The target is methylated-DNA--[protein]-cysteine S-methyltransferase from Lactobacillaceae.

Target sequence: MAYYEYESPLGTIGMTSKGDYLTSLYFVDQKEGQEIVEARQLTRPIKAAIQWLDLYFAGEDPNAVVVPLDLAVTNFRQRVLAVVAQVPYGKRISYGDISQALQADVSEPKNFSQAVGGAVGHNPILLIVPCHRIVGSDGSLTGYAGGLERKKWLLDFEAGKYERM

Starting nanobody, numbered sequentially along the chain: QVQLVESGGGLVQSGDSLRLSCTASGRISSLLFVGWYRQAPGKRRELVADIYGLGIIVYADSVKGRFTISRDNTKDTVYLQMNSLKPEDTAVYYCNARDRDTFESYWGKGTQVTVSS

Predicted structure:
Amino acid sequence: MAYYEYESPLGTIGMTSKGDYLTSLYFVDQKEGQEIVEARQLTRPIKAAIQWLDLYFAGEDPNAVVVPLDLAVTNFRQRVLAVVAQVPYGKRISYGDISQALQADVSEPKNFSQAVGGAVGHNPILLIVPCHRIVGSDGSLTGYAGGLERKKWLLDFEAGKYERM
Amino acid sequence: QVQLVESGGGLVQSGDSLRLSCTASGRISSLLFVGWYRQAPGKRRELVADIYGLGIIVYADSVKGRFTISRDNTKDTVYLQMNSLKPEDTAVYYCNARDRDTFESYWGKGTQVTVSS
């Protein structure tokens, strides 16, 4: 397990990796001391994440940078986060859209938006898995692991509304 | 309007391997995911494996370590390699995909896999 910190306009970002995969990306002020912070080490997945973050905060879509991810969550949550990971820069979808996208059987469609919300809220890899792009059907921001102020900033930033970079 | 065609099903013995293919009439790189479901007689359809964009893969617990999903975008084909088959893997296997933009669901007609003891 390796750890590295990245300074961003939104505060210090902590990242962890194991083997060839990024395992977490979070704002350090949102976490308690339960995180294992062994040694500061710059690994290949952390280097890729830094490149991704450099492009992102420069106002570019970092989609050309591949960051291998290991999402250590339940199977249902992995499916939700896999849909979230594909929401394009500058776009938004609703929790209901994700619920619809994961319906395998259309004969009895169900609204899983609450369970989807739980999965989105347990996203271990912020920004790269862009849970800030998931909003209520009415456009309400609802929640974000990094805080609603960061969520609003990220959405406005991706829309080109924020010029103080 | 994407059509999905499964192939590779058959009758095998316990412990054997089998490879299923699902070929799409359109580009699979433009789909949200492509995956496999299975349905045994009298049971509900269940997820076996999904492959998403960015290479994210999700397996059902019952098949982890035995089944491998992969895709070839140049052939618009998704494969399911099934190793160490068990009688409880007997089912009709359906290819499923979701449109990235509309979330429209596409289903193949299914291919039978039968594993005898």

All the structures and outcomes here are computed predictions, and none has been measured in an experiment.

The first round changes Y to R at position 59, in the nanobody's CDR2, where the backbone of Y59 hydrogen bonds to the target's N75. The predicted effect is strongly negative, and the variant has no reliable placement on the target. A backbone bond alone does not explain such sensitivity. The starting design remains the template, the best design so far, on which each substitution is made.

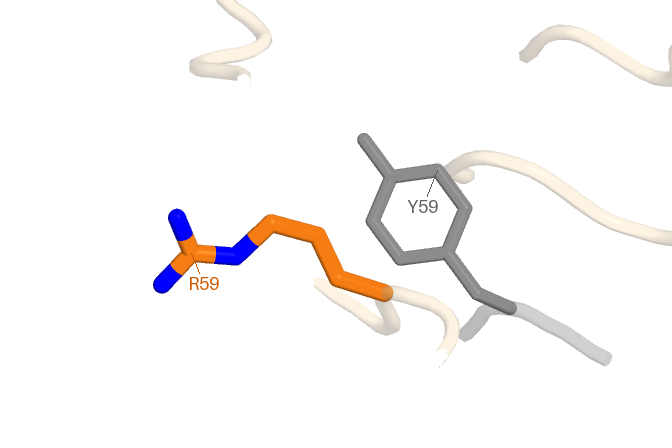
Y to R at position 59, with the old side chain gray and the new one orange; target residues are blue in close-ups, but none is near enough here. The close-ups each come from a single predicted structure, whose polar contacts are dashed; the discussion ignores those that don't recur across predictions.

Next comes Y to W at position 52, a CDR2 residue lying against the target's R79 and A82. The variant scores far below the template. No convincing complex emerges, perhaps because the larger indole ring does not fit there.

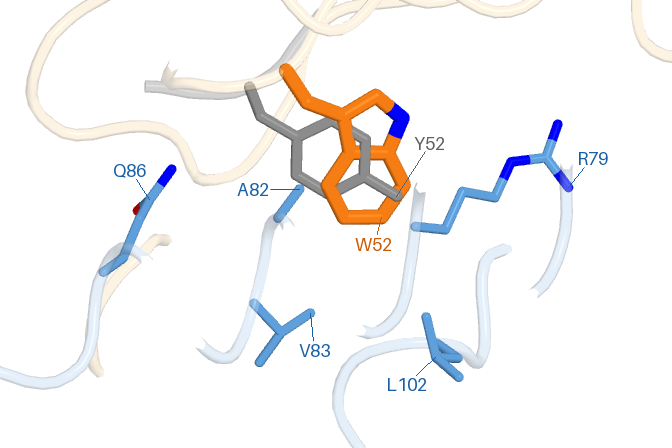
Y to W at position 52, with the target's R79, A82, V83, Q86 and L102.

In CDR3, E to Q at position 104 removes the charge from a residue with no consistent target contact. This is predicted to be very harmful, and the binding mode becomes uncertain. The interface contacts offer no explanation.

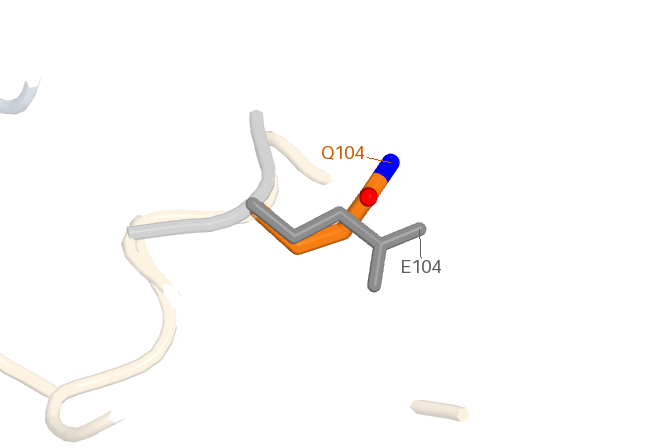
E to Q at position 104, with no target residue close enough to draw.

Its neighbor F103 rests on the target's D97 and A101. With F to L at position 103, the design is far inferior by the score and cannot be placed with confidence. Leucine is still hydrophobic, so the size or flat face of the ring may be what suits this helix.

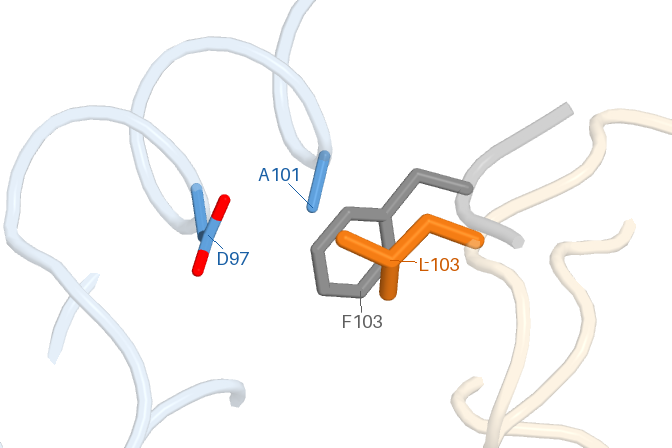
F to L at position 103, beside the target's D97 and A101.

Back in CDR2, Y to T at position 59 replaces the tyrosine whose backbone bonds to the target's N75. The predicted effect is positive, and this design becomes the template. T59 makes the same bond, so contacts do not account for the gain. Threonine favors extended strands and may support the local backbone better than tyrosine or arginine.

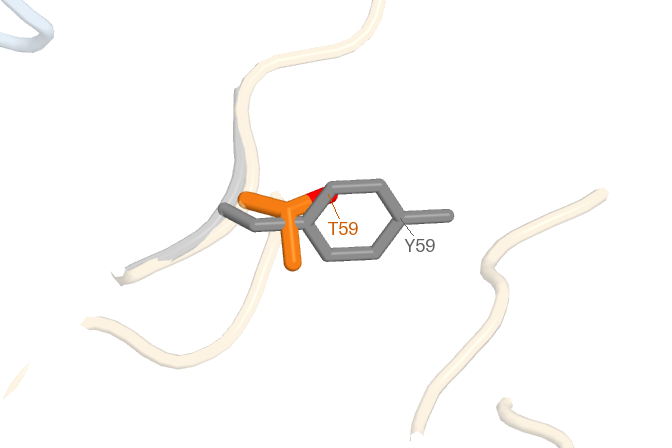
Y to T at position 59, with no target residue in drawing range.

With T59 in place, T to A at position 102 trims a CDR3 residue that only grazes the target's Q100. The variant scores far below the template and lacks a dependable binding mode. So slight a contact hardly explains this; threonine may instead help shape the loop.

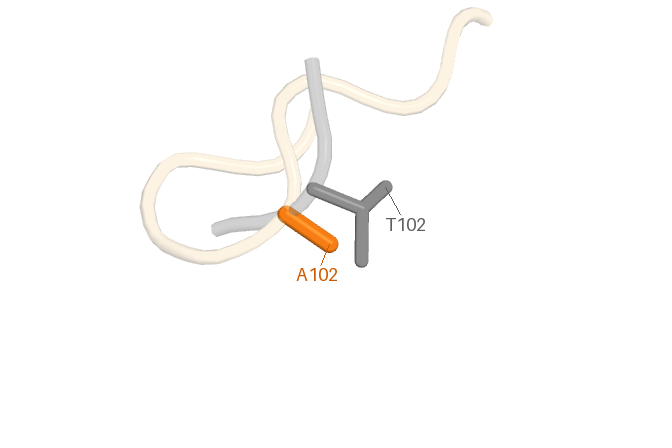
T to A at position 102, with no target residue near enough to show.

The next substitution, Y to V at position 52, puts a small branched side chain where the ring meets the target's R79 and A82. It is predicted to be very harmful, leaving no well-defined complex. With both larger and smaller replacements faring badly, the site seems to need tyrosine's particular shape, and possibly its hydroxyl.

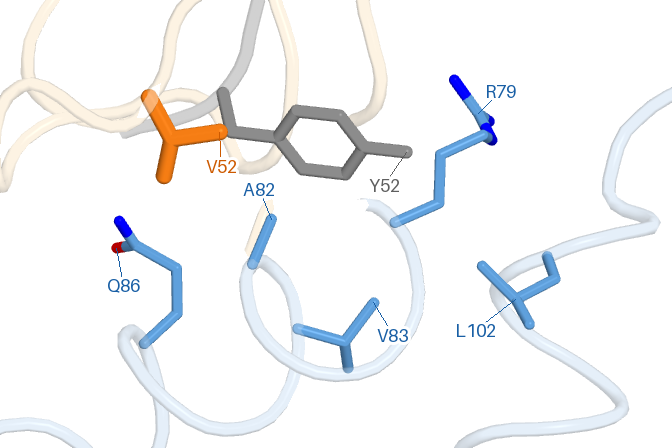
Y to V at position 52, among the target's R79, A82, V83, Q86 and L102.

Further along CDR2, I56 touches the target's A82. With I to W at position 56, the design scores above the template and replaces it. W56 keeps A82 and also reaches the target's L71, L81, A85 and V129. The binder's L54 picks up the target's Q86, while its G53 loses a backbone hydrogen bond to that residue. The likely benefit is that a broad ring covers a hydrophobic patch that isoleucine largely misses.

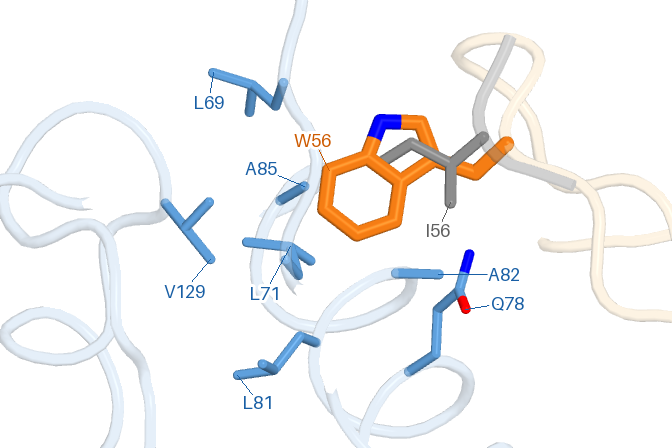
I to W at position 56, with target residues including L71, L81, A82, A85 and V129.

On the template carrying T59 and W56, V to K at position 58 alters a CDR2 residue nestled against the target's N75, Q78 and R79. The predicted effect is strongly negative, with no trustworthy arrangement of the two proteins. A long, positive side chain probably sits poorly beside the positive R79.

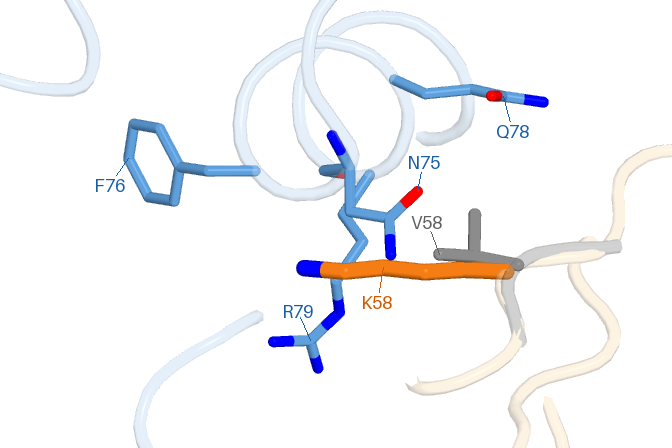
V to K at position 58, laid onto the earlier design's pose, with the target's N75, F76, Q78 and R79.

In CDR3, R98 leans on the target's A101 and hydrogen bonds to the backbone of A101 and Q103. Changing R to V at position 98 is predicted to be helpful, and it is carried forward. V98 gives up those bonds but still touches A101. The binder's F103 gains contact with the target's I93 and a backbone hydrogen bond to Q100, and the binder's G53 regains its bond to the target's Q86. A compact side chain may let the surrounding loops settle closer, outweighing the lost bonds.

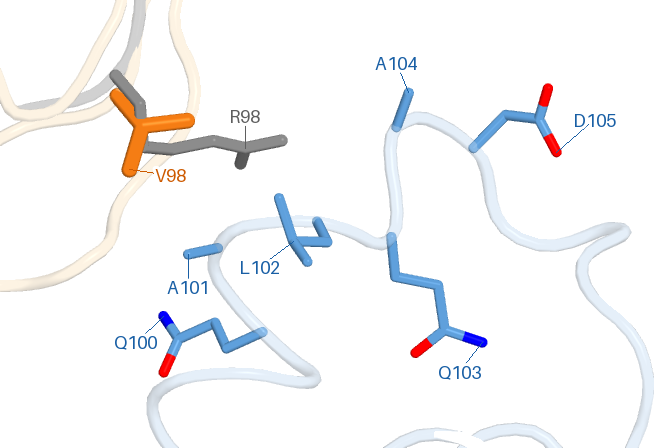
R to V at position 98, with the target's Q100 through D105.

The following round tries V to Y at position 98, enlarging the side chain that meets the target's A101. The result is far inferior by the score. Y98 touches both A101 and A104 on the target, but the binder's F103 no longer packs against I93 and Q100. Bulk here probably displaces F103, so an added contact can cost more than it brings.

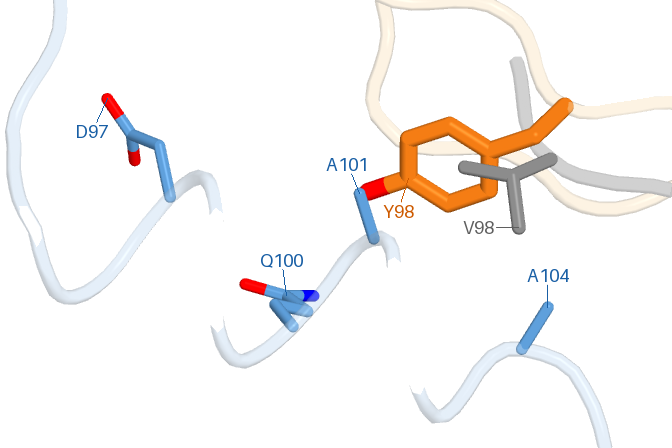
V to Y at position 98, near the target's D97, Q100, A101 and A104.

In CDR1, F33 sits against the target's A101 and L102. With F to E at position 33, the design scores far below the template and its position on the target is unresolved. Burying a carboxylate against these nonpolar residues is likely to be costly.

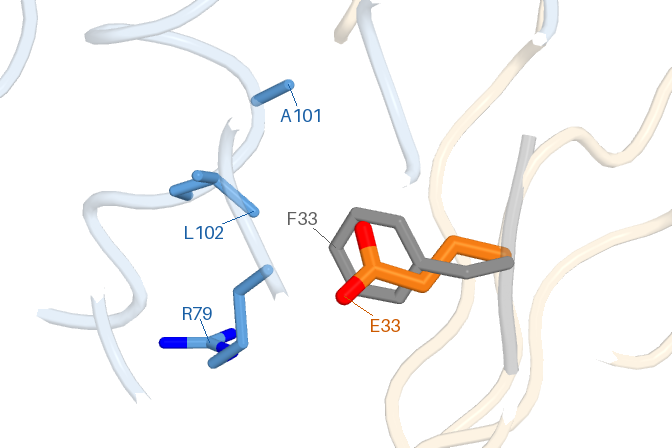
F to E at position 33, overlaid on the earlier design's pose, with the target's R79, A101 and L102.

L to N at position 54 puts a polar side chain where CDR2 meets the target's A85 and Q86. It is predicted to be harmless but no improvement, so the template stays. N54 keeps only Q86. Elsewhere, the binder's W56 trades the target's V129 for L69, and its Y52 loses the target's V83. Leucine's contact with A85 appears dispensable.

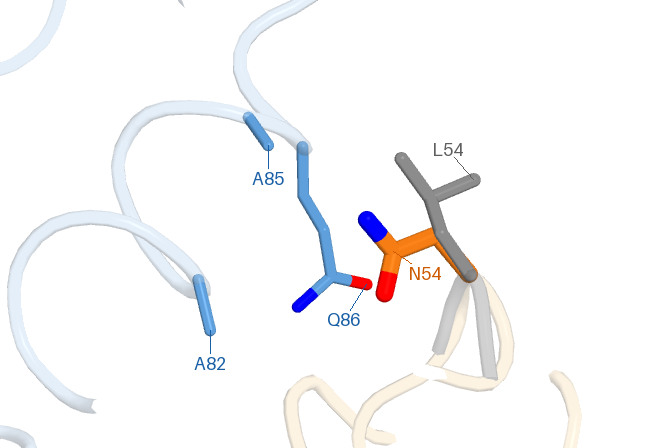
L to N at position 54, with the target's A82, A85 and Q86.

L to M at position 54 offers the same target residues, A85 and Q86, a more flexible hydrophobic partner. The design scores about level with the template, and L54 is retained. M54 keeps both contacts, while W56 adds the target's L69 and Y52 again loses V83. Tolerance of both asparagine and methionine suggests a forgiving, perhaps partly exposed site.

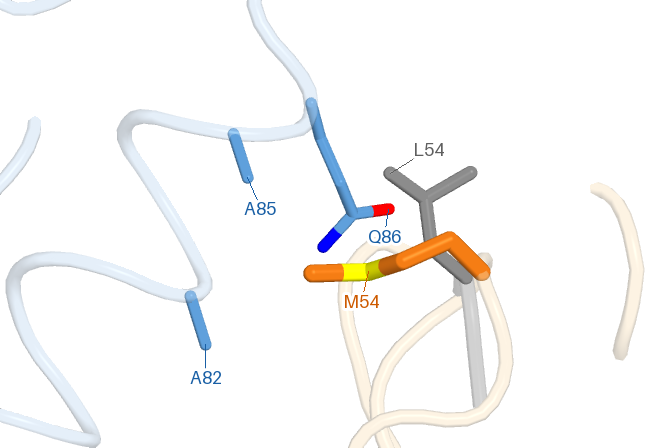
L to M at position 54, beside the target's A82, A85 and Q86.

W to F at position 56 shrinks the ring covering the target's L71, L81, A82, A85 and V129. The predicted effect is neutral, and the template keeps W56. F56 still touches L71, A82 and A85, which suggests that an aromatic ring spanning these residues supplies most of the advantage over isoleucine.

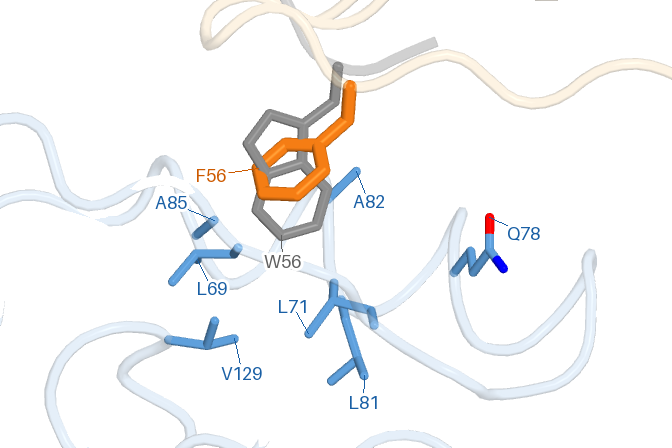
W to F at position 56, with target residues including L71, L81, A82, A85 and V129.

F to W at position 33 enlarges the ring that lies on the target's A101 and L102. This is predicted to be very harmful, and no reliable complex results. Taken with the glutamate result, it suggests a nonpolar space with little room beyond what phenylalanine fills.

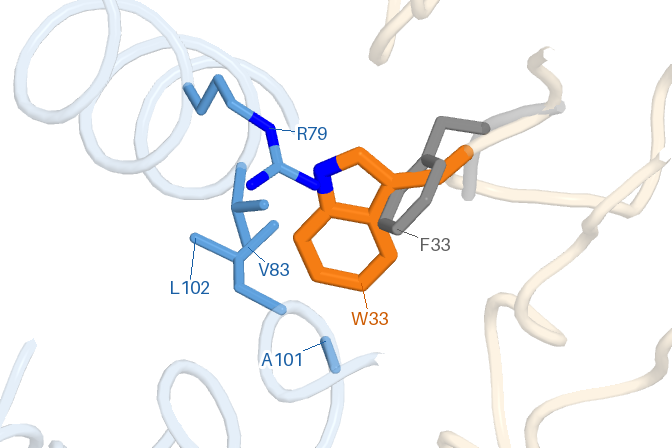
F to W at position 33, laid onto the earlier design's pose, with the target's R79, V83, A101 and L102.

T to R at position 102 brings a long, charged side chain to the spot that brushes the target's Q100. The substitution is predicted to be harmless, without a gain, and is not kept. R102 makes a backbone hydrogen bond to Q100. Since arginine is tolerated and alanine is not, the loop may need more than a methyl group here, though the contacts do not show why.

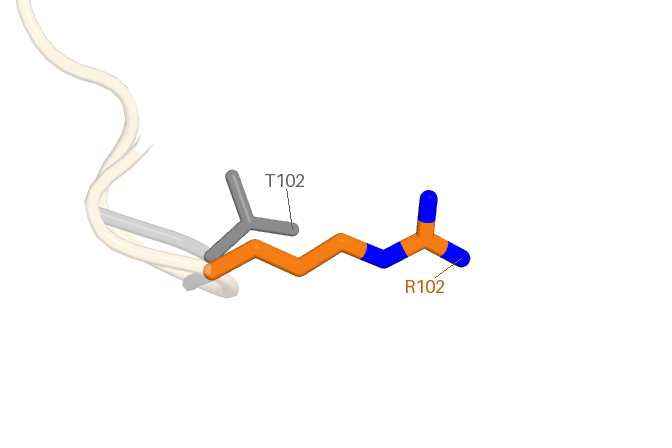
T to R at position 102, with no target residue close enough to appear.

Y to W at position 52 now returns on the template carrying T59, W56 and V98, where Y52 hydrogen bonds to the target's R79 and lies against R79, A82 and V83. The variant scores far below the template, again with no settled binding mode. Tryptophan lacks the hydroxyl and probably still crowds the helix.

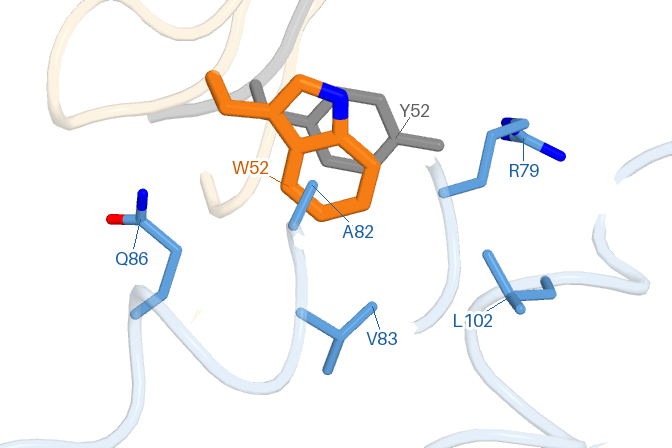
Y to W at position 52 on the updated template, with the target's R79, A82, V83, Q86 and L102.

The best design overall combines Y to T at position 59, I to W at position 56 and R to V at position 98. It scores far above the starting nanobody, and its interface is predicted with confidence.

Final sequence: QVQLVESGGGLVQSGDSLRLSCTASGRISSLLFVGWYRQAPGKRRELVADIYGLGWIVTADSVKGRFTISRDNTKDTVYLQMNSLKPEDTAVYYCNAVDRDTFESYWGKGTQVTVSS

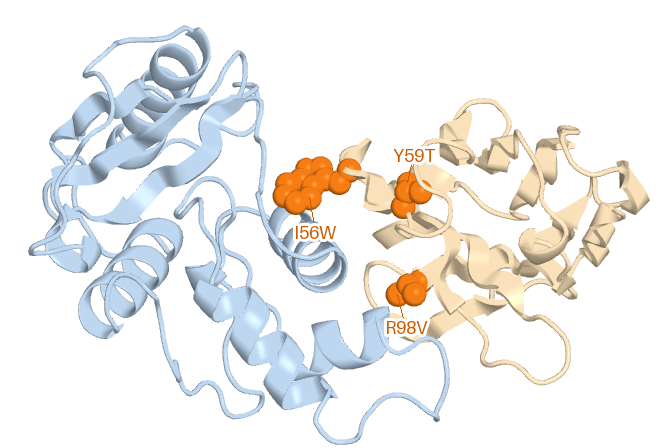
The whole final complex, with the target pale blue, the binder pale orange and the side chains that differ from the start as orange spheres.

The predictions favor a binder that grips the target's helical residues from N75 to Q86 and from D97 to L102. The target's R79 is a focal point, forming a salt bridge with the binder's D50 and hydrogen bonds with Y37 and Y52, while L47 and V58 pack around it. The target's Q86 hydrogen bonds to the binder's R100 and to the backbone at L32 and G53. Of these binder residues, only Y52 and V58 are probed by substitution, so the roles of the others rest on the modelled structure.

The favored binder side chains are tyrosine at 52, phenylalanine at 33 and 103, and tryptophan or phenylalanine at 56 to cover the target's patch around L71, A82 and A85. Compact residues suit the positions beside these rings: valine at 58 and 98, and threonine at 59. Position 54 accepts leucine, methionine or asparagine, and 102 accepts threonine or arginine.

The predictions argue against resizing the rings at 33, 52 and 103, placing a bulky residue at 98, or introducing glutamate at 33, lysine at 58 or arginine at 59. They also disfavor alanine at 102 and glutamine at 104, so even a CDR3 residue with little or no target contact may not be free to change.